The binder covered a surface on the Relaxase/Mobilisation nuclease domain-containing protein from Ruminococcus, made of one helical stretch and several neighbouring loops.

Target sequence: MEILKVIHHTQGGEKYRYTAPRYALDERKVMWQCFGVQLFDPIAIYQQMRIVSDFWGNTGKNTIFHFVISFSKEKVKDAFTAMRFTKEIFDYLLRYHQIVISIHKEDQGGSLYHAHVIMSTTNYLDGDLFEDKDENFFIIAQRIANATRSSCLLEILYSVGKTMQDTDKNQDENMNKKEGFKRIFSPQWE

Starting binder: MRHPYAEIILKEIKRLSEDEQEAYRNMIKAAEKAPDYDKKLRAVMELVLGVKVDENGNPSNRPF

Folding the sequences together gives this model.
Amino acid sequence: MEILKVIHHTQGGEKYRYTAPRYALDERKVMWQCFGVQLFDPIAIYQQMRIVSDFWGNTGKNTIFHFVISFSKEKVKDAFTAMRFTKEIFDYLLRYHQIVISIHKEDQGGSLYHAHVIMSTTNYLDGDLFEDKDENFFIIAQRIANATRSSCLLEILYSVGKTMQDTDKNQDENMNKKEGFKRIFSPQWE
Amino acid sequence: MRHPYAEIILKEIKRLSEDEQEAYRNMIKAAEKAPDYDKKLRAVMELVLGVKVDENGNPSNRPF
């Protein structure tokens, strides 16, 4: 079973937006790619995304989304496969959203490879917003299930002040009791 | 008359994908309609070059 975690930081604010790319690109990363942003310093990633949000008049709205895909050991056995799946899953957004993909290798039971995806909310072609709607996360979870030919568990997590290091641990159990939601998606085509 | 910042942006994006070039061209077009078009074009130039750009259009030798 694949797991998609959508991380909402309702009170983390500006500090979270500056630090999330740093934790995604920390010493655990074994492979990474940037789309529509340049990697100089991880803090500069949020600054670049903010420039686009401000350009299109989306100042004061959520600037980033943070996704974590925990791939099963049965489906993903190396970082290249994790990156290939993640690029396929997010392909419909990669054209005009600023995205950082970072693959971590860390044994967490049934998962060895995790994809951390930091994505801008603003489409830089036209300023359209990737809205904070469950239906938009359903699309991503279904694409994971289809790409991997495996069931995908979607977990939408609401936490305050959490870091990316916390999301690589089993802290979602506490978050799910307070502000979480779960749904299973099956492959639609064999 | 083409703005000098737009000329730099258009030159630098030629190596990018056609979709990326289309997005940057659209940002230039949108900026040209804005009352703060110099500021907006300078912001796009910063994105393309990956460095800060001062108010006179001079790129920094330092990343953001």

On the target, the helical stretch presented A44, Q48, I51, V52, F55 and W56, and the loops supplied Q38, F40, R95, Y124 and L125. The binder met them with its second helix, third helix and tail. All structures and outcomes here were computed rather than measured, with binding changes reflecting how a predictive model judged each interface. Residues belong to the binder unless marked as the target's.

## Round 1

Binding-wise, K40R, in the third helix, was predicted to be impaired relative to the starting design. Like lysine, arginine lay against target F55 and hydrogen-bonded to its backbone, but the binder shifted. The bulkier charged group may have needed a less favorable placement to keep those contacts.

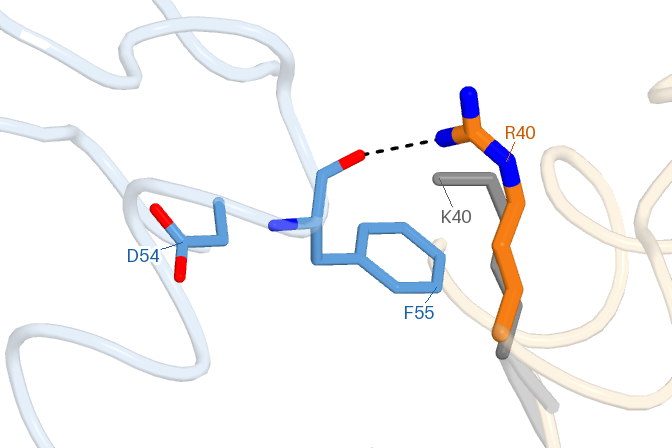
K40R beside target D54 and F55, with the old side chain gray, the new one orange and target residues blue. The close-ups each come from a single predicted structure, whose polar contacts are dashed; only those that persist from model to model count as bonds in the text.

## Round 2

Together, E22V, A23Y and L49D seemed to hurt predicted binding badly, leaving no reliable placement. In the second helix, E22 had touched target L125, and A23 had nestled against target Y124 and L125. L49, in the third, had only grazed target Q38. Tyrosine may have overfilled alanine's space, though any of the edits could have been responsible.

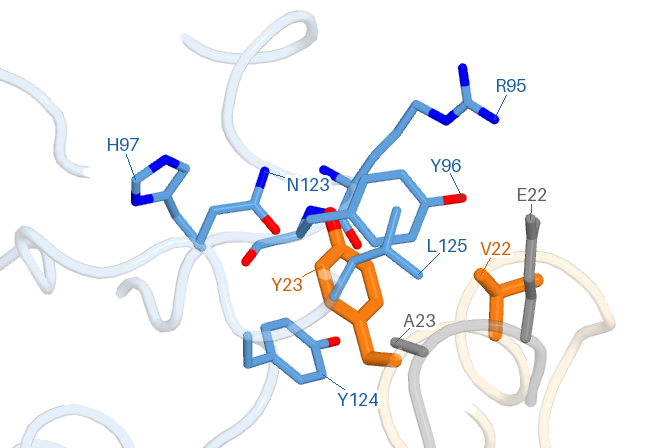
A23Y and E22V, overlaid on the earlier pose, near target Y124 and L125.

## Round 3

The predicted affinity of the A23F, M27G and V44I variant came out far behind the current lead, and its position was uncertain. M27, in the second helix, had covered target F55 and W56, with V44 joining it on target F55 from the third. Glycine removed a hydrophobic side chain while the other edits added bulk, plausibly spoiling a close fit.

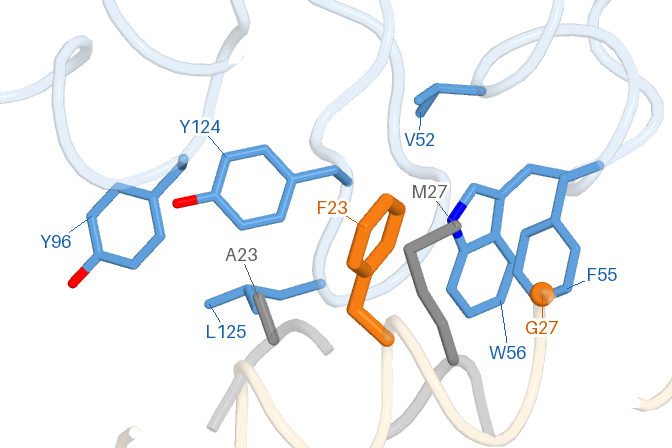
A23F and M27G near target F55, W56, Y124 and L125.

## Round 4

Modelled binding was severely impaired with D19Y, A31L and A43K, and the complex could not be placed with confidence. Tyrosine gave up the salt bridge from D19, in the second helix, to target R95. Further along, A31 had rested on target F55, while A43, in the third helix, had skimmed target I51. Lost charge pairing or crowding could explain the result.

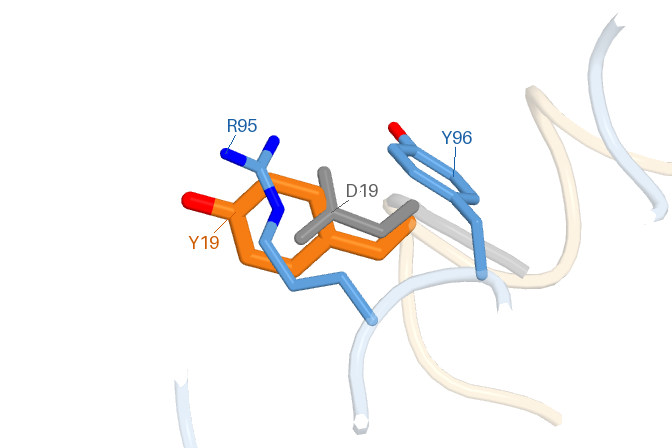
D19Y, overlaid on the earlier pose, beside target R95 and Y96.

## Round 5

V48Y with L49F, at the end of the third helix, seemed to hurt computed binding. Position 48 kept its backbone hydrogen bond to target Q38, and F49 only brushed target Q38 and F40. Although F64 gained contact with target Q47, the two new rings apparently found little to bury themselves against.

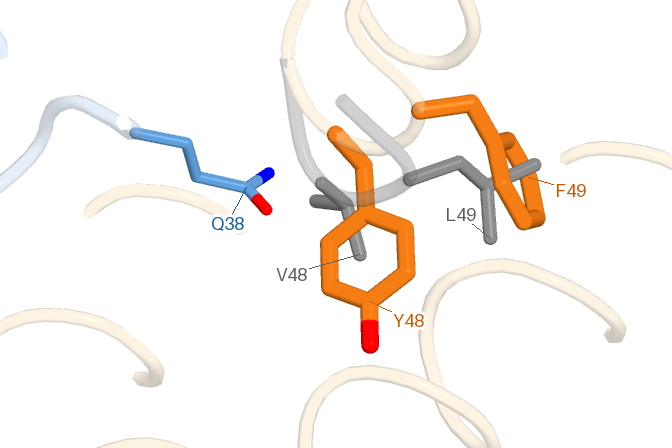
V48Y and L49F beside target Q38.

## Round 6

With M27Y and A31I, predicted affinity fell far behind, and no dependable pose emerged. Both second-helix residues had lain against target F55, and M27 also reached target W56. A rigid ring and a branched side chain may have fitted these aromatics less well than flexible methionine and small alanine.

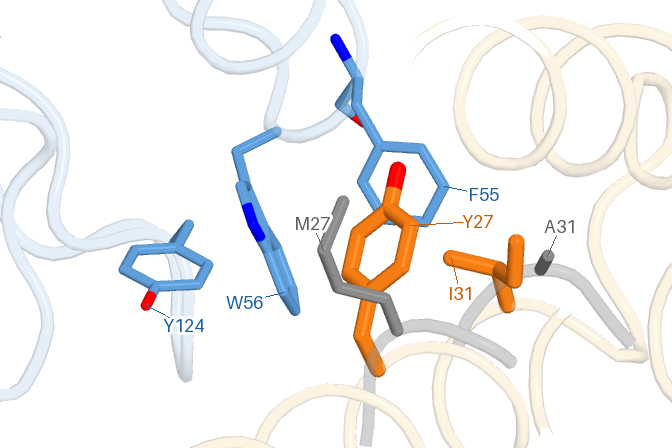
M27Y and A31I, overlaid on the earlier pose, near target F55, W56 and Y124.

## Round 7

The E20A variant was predicted to bind less well. This second-helix glutamate had only grazed target Y124, but alanine made no lasting contact, and M27 lost touch with target W56. E20 may have helped seat the helix.

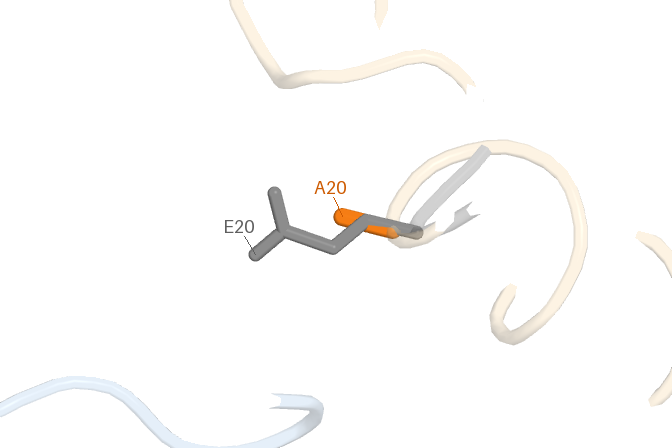
E20A with the old binder overlaid on the new pose and no target residue near enough to draw.

## Round 8

A43Y with F64V seemed to hurt greatly, and the prediction gave no trustworthy arrangement. F64, the last residue of the tail, had lain across target A44, Q48 and I51. Valine offered much less surface there, while tyrosine added bulk at position 43, also beside target I51. Either could have unsettled the fit.

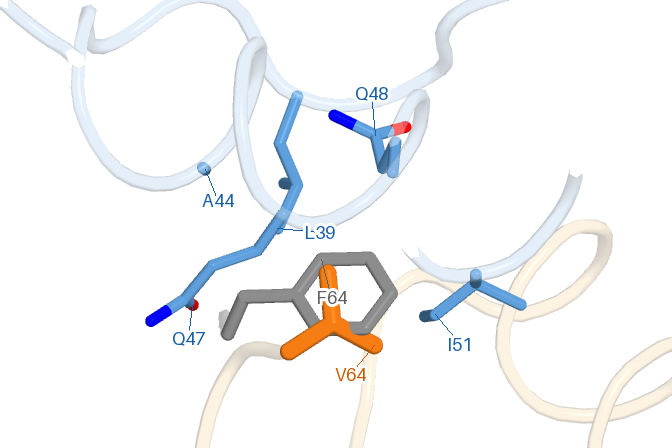
F64V near target A44, Q47, Q48 and I51.

## Round 9

The predicted affinity of G50A, in the loop after the third helix, came out ahead, and it became the current lead. Glycine had skimmed target Q38 and F40, whereas alanine sat firmly against target Q38. The added methyl contact may have outweighed the loss of the backbone hydrogen bonds from L47 and V48 to that same glutamine.

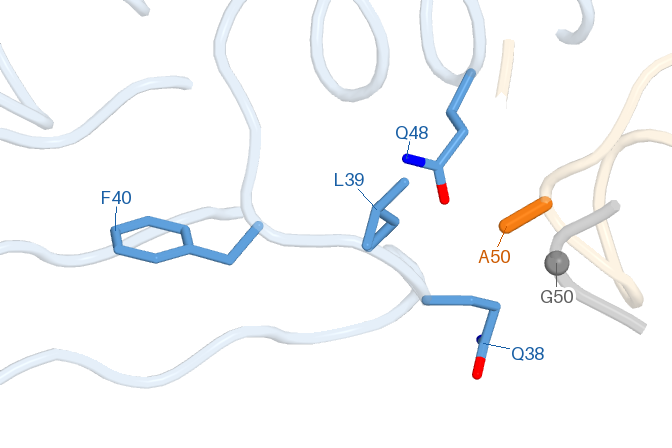
G50A near target Q38, L39, F40 and Q48.

## Round 10

Binding-wise, A43G was predicted to be strongly impaired. Glycine, like alanine, made only glancing contact with target I51, and V48 even recovered its hydrogen bond to target Q38. The contacts did not explain the drop, although glycine can destabilize a helix.

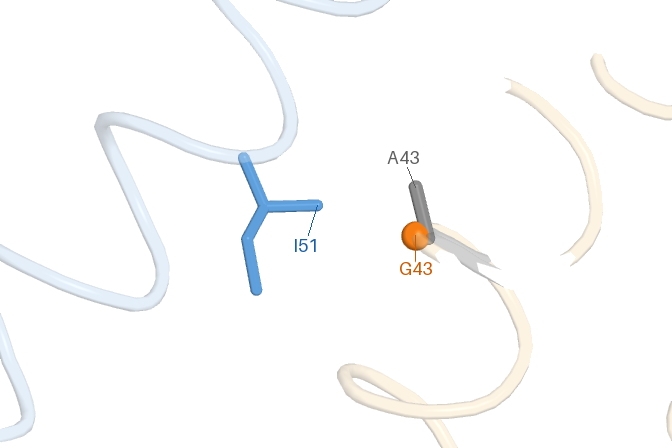
A43G beside target I51.

## Round 11

K11R, I13M and A43G together seemed to help predicted binding, and all three were carried forward. The first-helix positions 11 and 13 had no consistent contact before or after, and G43 still just brushed target I51. L47 gained contact with target I51, and both L47 and V48 again hydrogen-bonded to target Q38, though N26 stopped resting against target L125. Since A43G alone had fared poorly, one or both first-helix edits probably changed its effect indirectly.

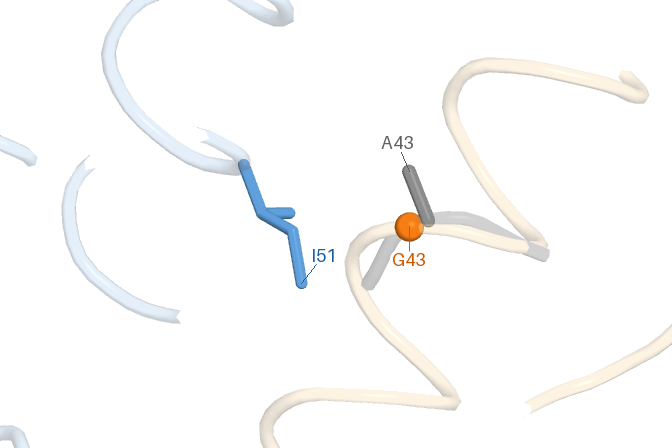
A43G beside target I51.

## Round 12

The computed affinity of F64N came out behind the current lead. Asparagine gave up the ring's contacts with target A44, Q48 and I51, and only skimmed target F40, D41 and Q47. This single edit suggested that the patch favored a large hydrophobic group over a small polar one.

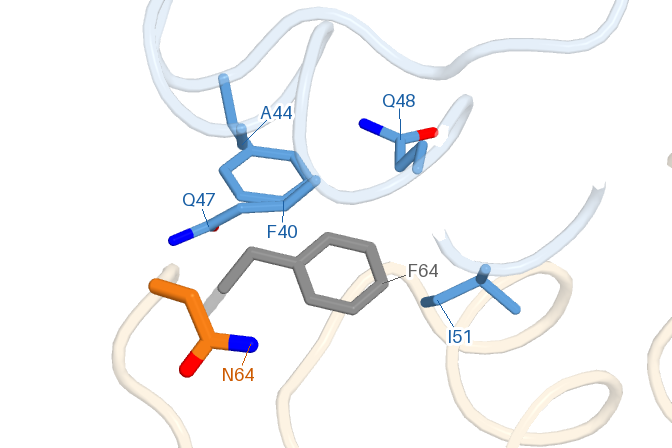
F64N near target F40, A44, Q47, Q48 and I51.

## Round 13

Predicted binding was heavily impaired by E46K, in the third helix. Lysine still lay against target I51, but L47 lost target V52, A50 lost its close contact with target Q38, and V48 lost its hydrogen bond there. The charge reversal may have disturbed the seating of the helix end and following loop.

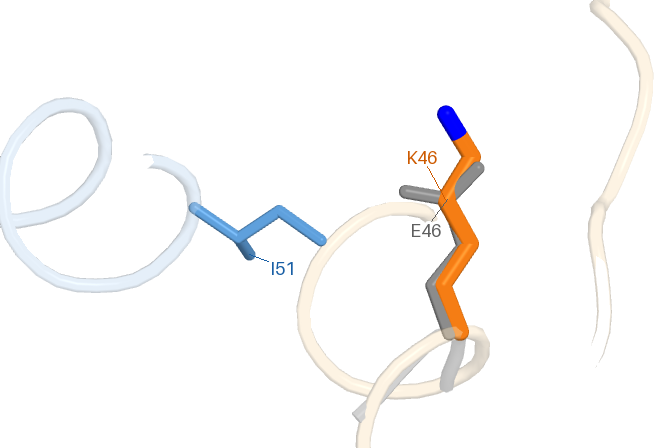
E46K beside target I51.

## Round 14

The loop edits A50G, N56K and R62M seemed to do essentially nothing to modelled binding, and were not kept. A50, which in the current lead rested against target Q38 and F40, gave way to a glycine that merely grazed them. Positions 56 and 62 stayed out of regular contact. The methyl was apparently dispensable here, unless the other edits compensated.

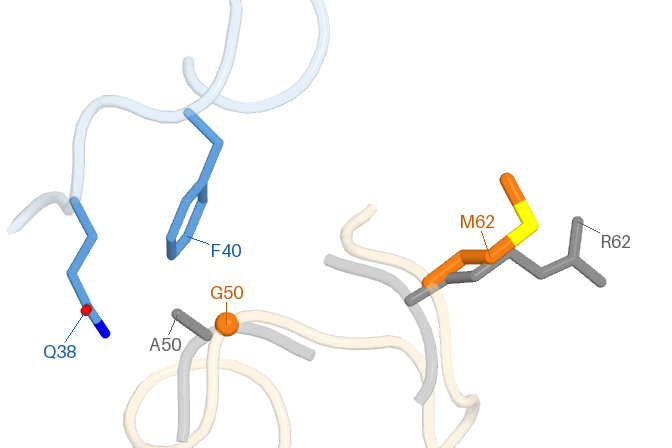
A50G and R62M, with target Q38 and F40.

## Round 15

With M27Q, K52R and N61D, predicted affinity came out far behind, and the binder had no assured position. Loop residues 52 and 61 had made no persistent contact, so the likeliest cause was polar glutamine replacing methionine against target F55 and W56. That edit was not tested alone.

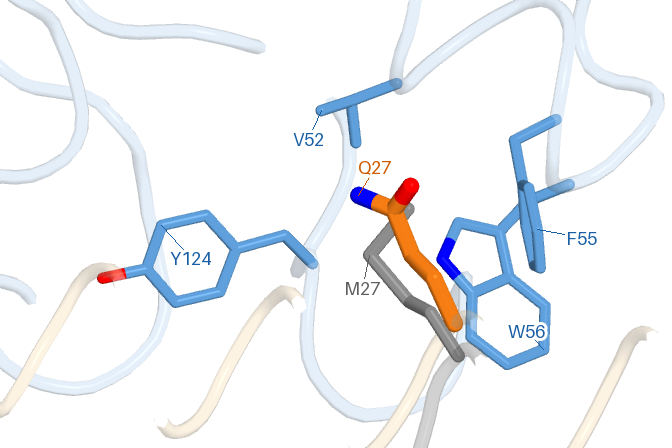
M27Q, overlaid on the earlier pose, near target V52, F55, W56 and Y124.

## Round 16

Y37E with A50G was predicted to improve binding and became the current lead. Position 37, in the third helix, had no sustained contact with either side chain. G50 again only skimmed target Q38 and F40, and L47 lost target V52, so the contacts did not explain the gain. Comparison with round 14 hinted at an indirect benefit from Y37E, without isolating it.

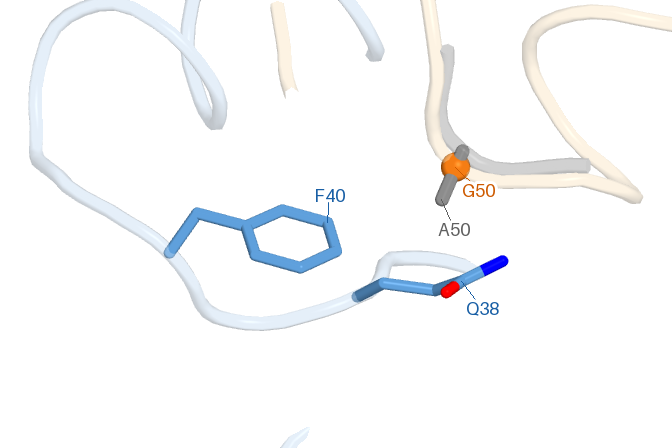
A50G beside target Q38 and F40.

## Round 17

R15K, E20L and L49Q seemed to hurt predicted binding. E20 had by now settled against target G36 and Y124, and leucine kept only the first. Position 15, in the first helix, lost its faint contact with target Q38, and position 49 grazed target F40 instead of Q38. L16 gained target Q38 and L47 regained target V52, but D19 drew away from target R95, and E22 and A23 from target L125, suggesting a loosened second helix.

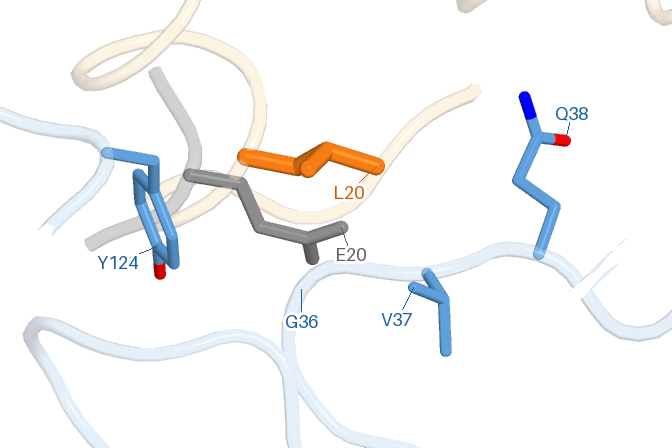
E20L near target G36, V37, Q38 and Y124.

## Round 18

The predicted affinity of the E22D, L49I and F64M variant came out far behind. The shorter D22 no longer reached target L125, and I49 lost the slight contact with target Q38. M64 kept target Q48 and I51 but not A44 or Q47. A23, Y24 and E46 also lost contacts, with target L125, Y124 and I51 respectively, so the damage appeared to span both helices and the tail.

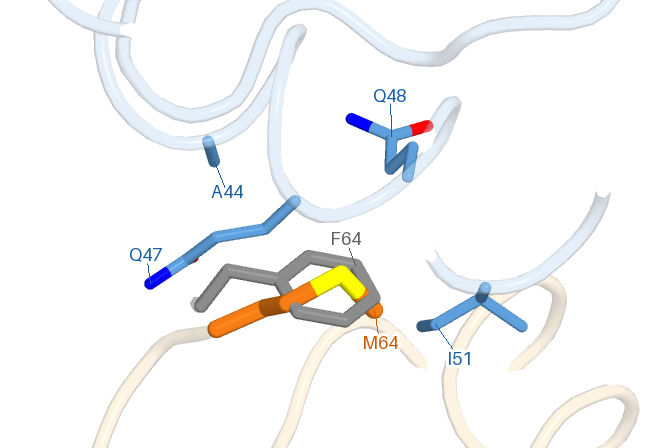
F64M near target A44, Q47, Q48 and I51.

## What the target wants

The best design came from round 16. It carried K11R, I13M, Y37E and A43G, with position 50 back to glycine. Its interface was modelled with confidence, and its predicted binding was far better than at the start.

Final binder: MRHPYAEIILREMKRLSEDEQEAYRNMIKAAEKAPDEDKKLRGVMELVLGVKVDENGNPSNRPF

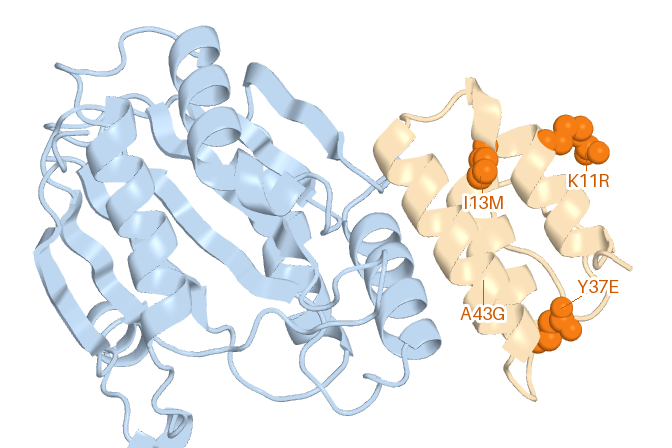
The final complex, with the target pale blue, the binder pale orange and side chains that differ from the start as orange spheres.

The predictions favored keeping the original contact residues, and the lasting edits lay at or beyond the edge of the interface. Around target F55 and W56, they favored flexible, hydrophobic M27, small A30 and A31, compact V44, and lysine over arginine at 40. Target Y124 and L125 were served by small A23, the long glutamates E20 and E22, Y24, and a hydrogen bond from N26, with acidic D19 near target R95.

Along the rest of the target helix, the predictions favored aromatic F64, hydrophobic L47, and glutamate over lysine at 46. Target Q38 hydrogen-bonded to the backbone at 47 and 48, and P63 covered target F40. The choice between glycine and alanine at 43 and 50 depended on the surrounding sequence.

The predictions disfavored bulk at 23, 31 and 43, replacing M27, shortening E20 or E22, and giving up the ring at 64. Of these warnings, only those for E20 and F64 rested on single edits, and the rest were inferred from combinations.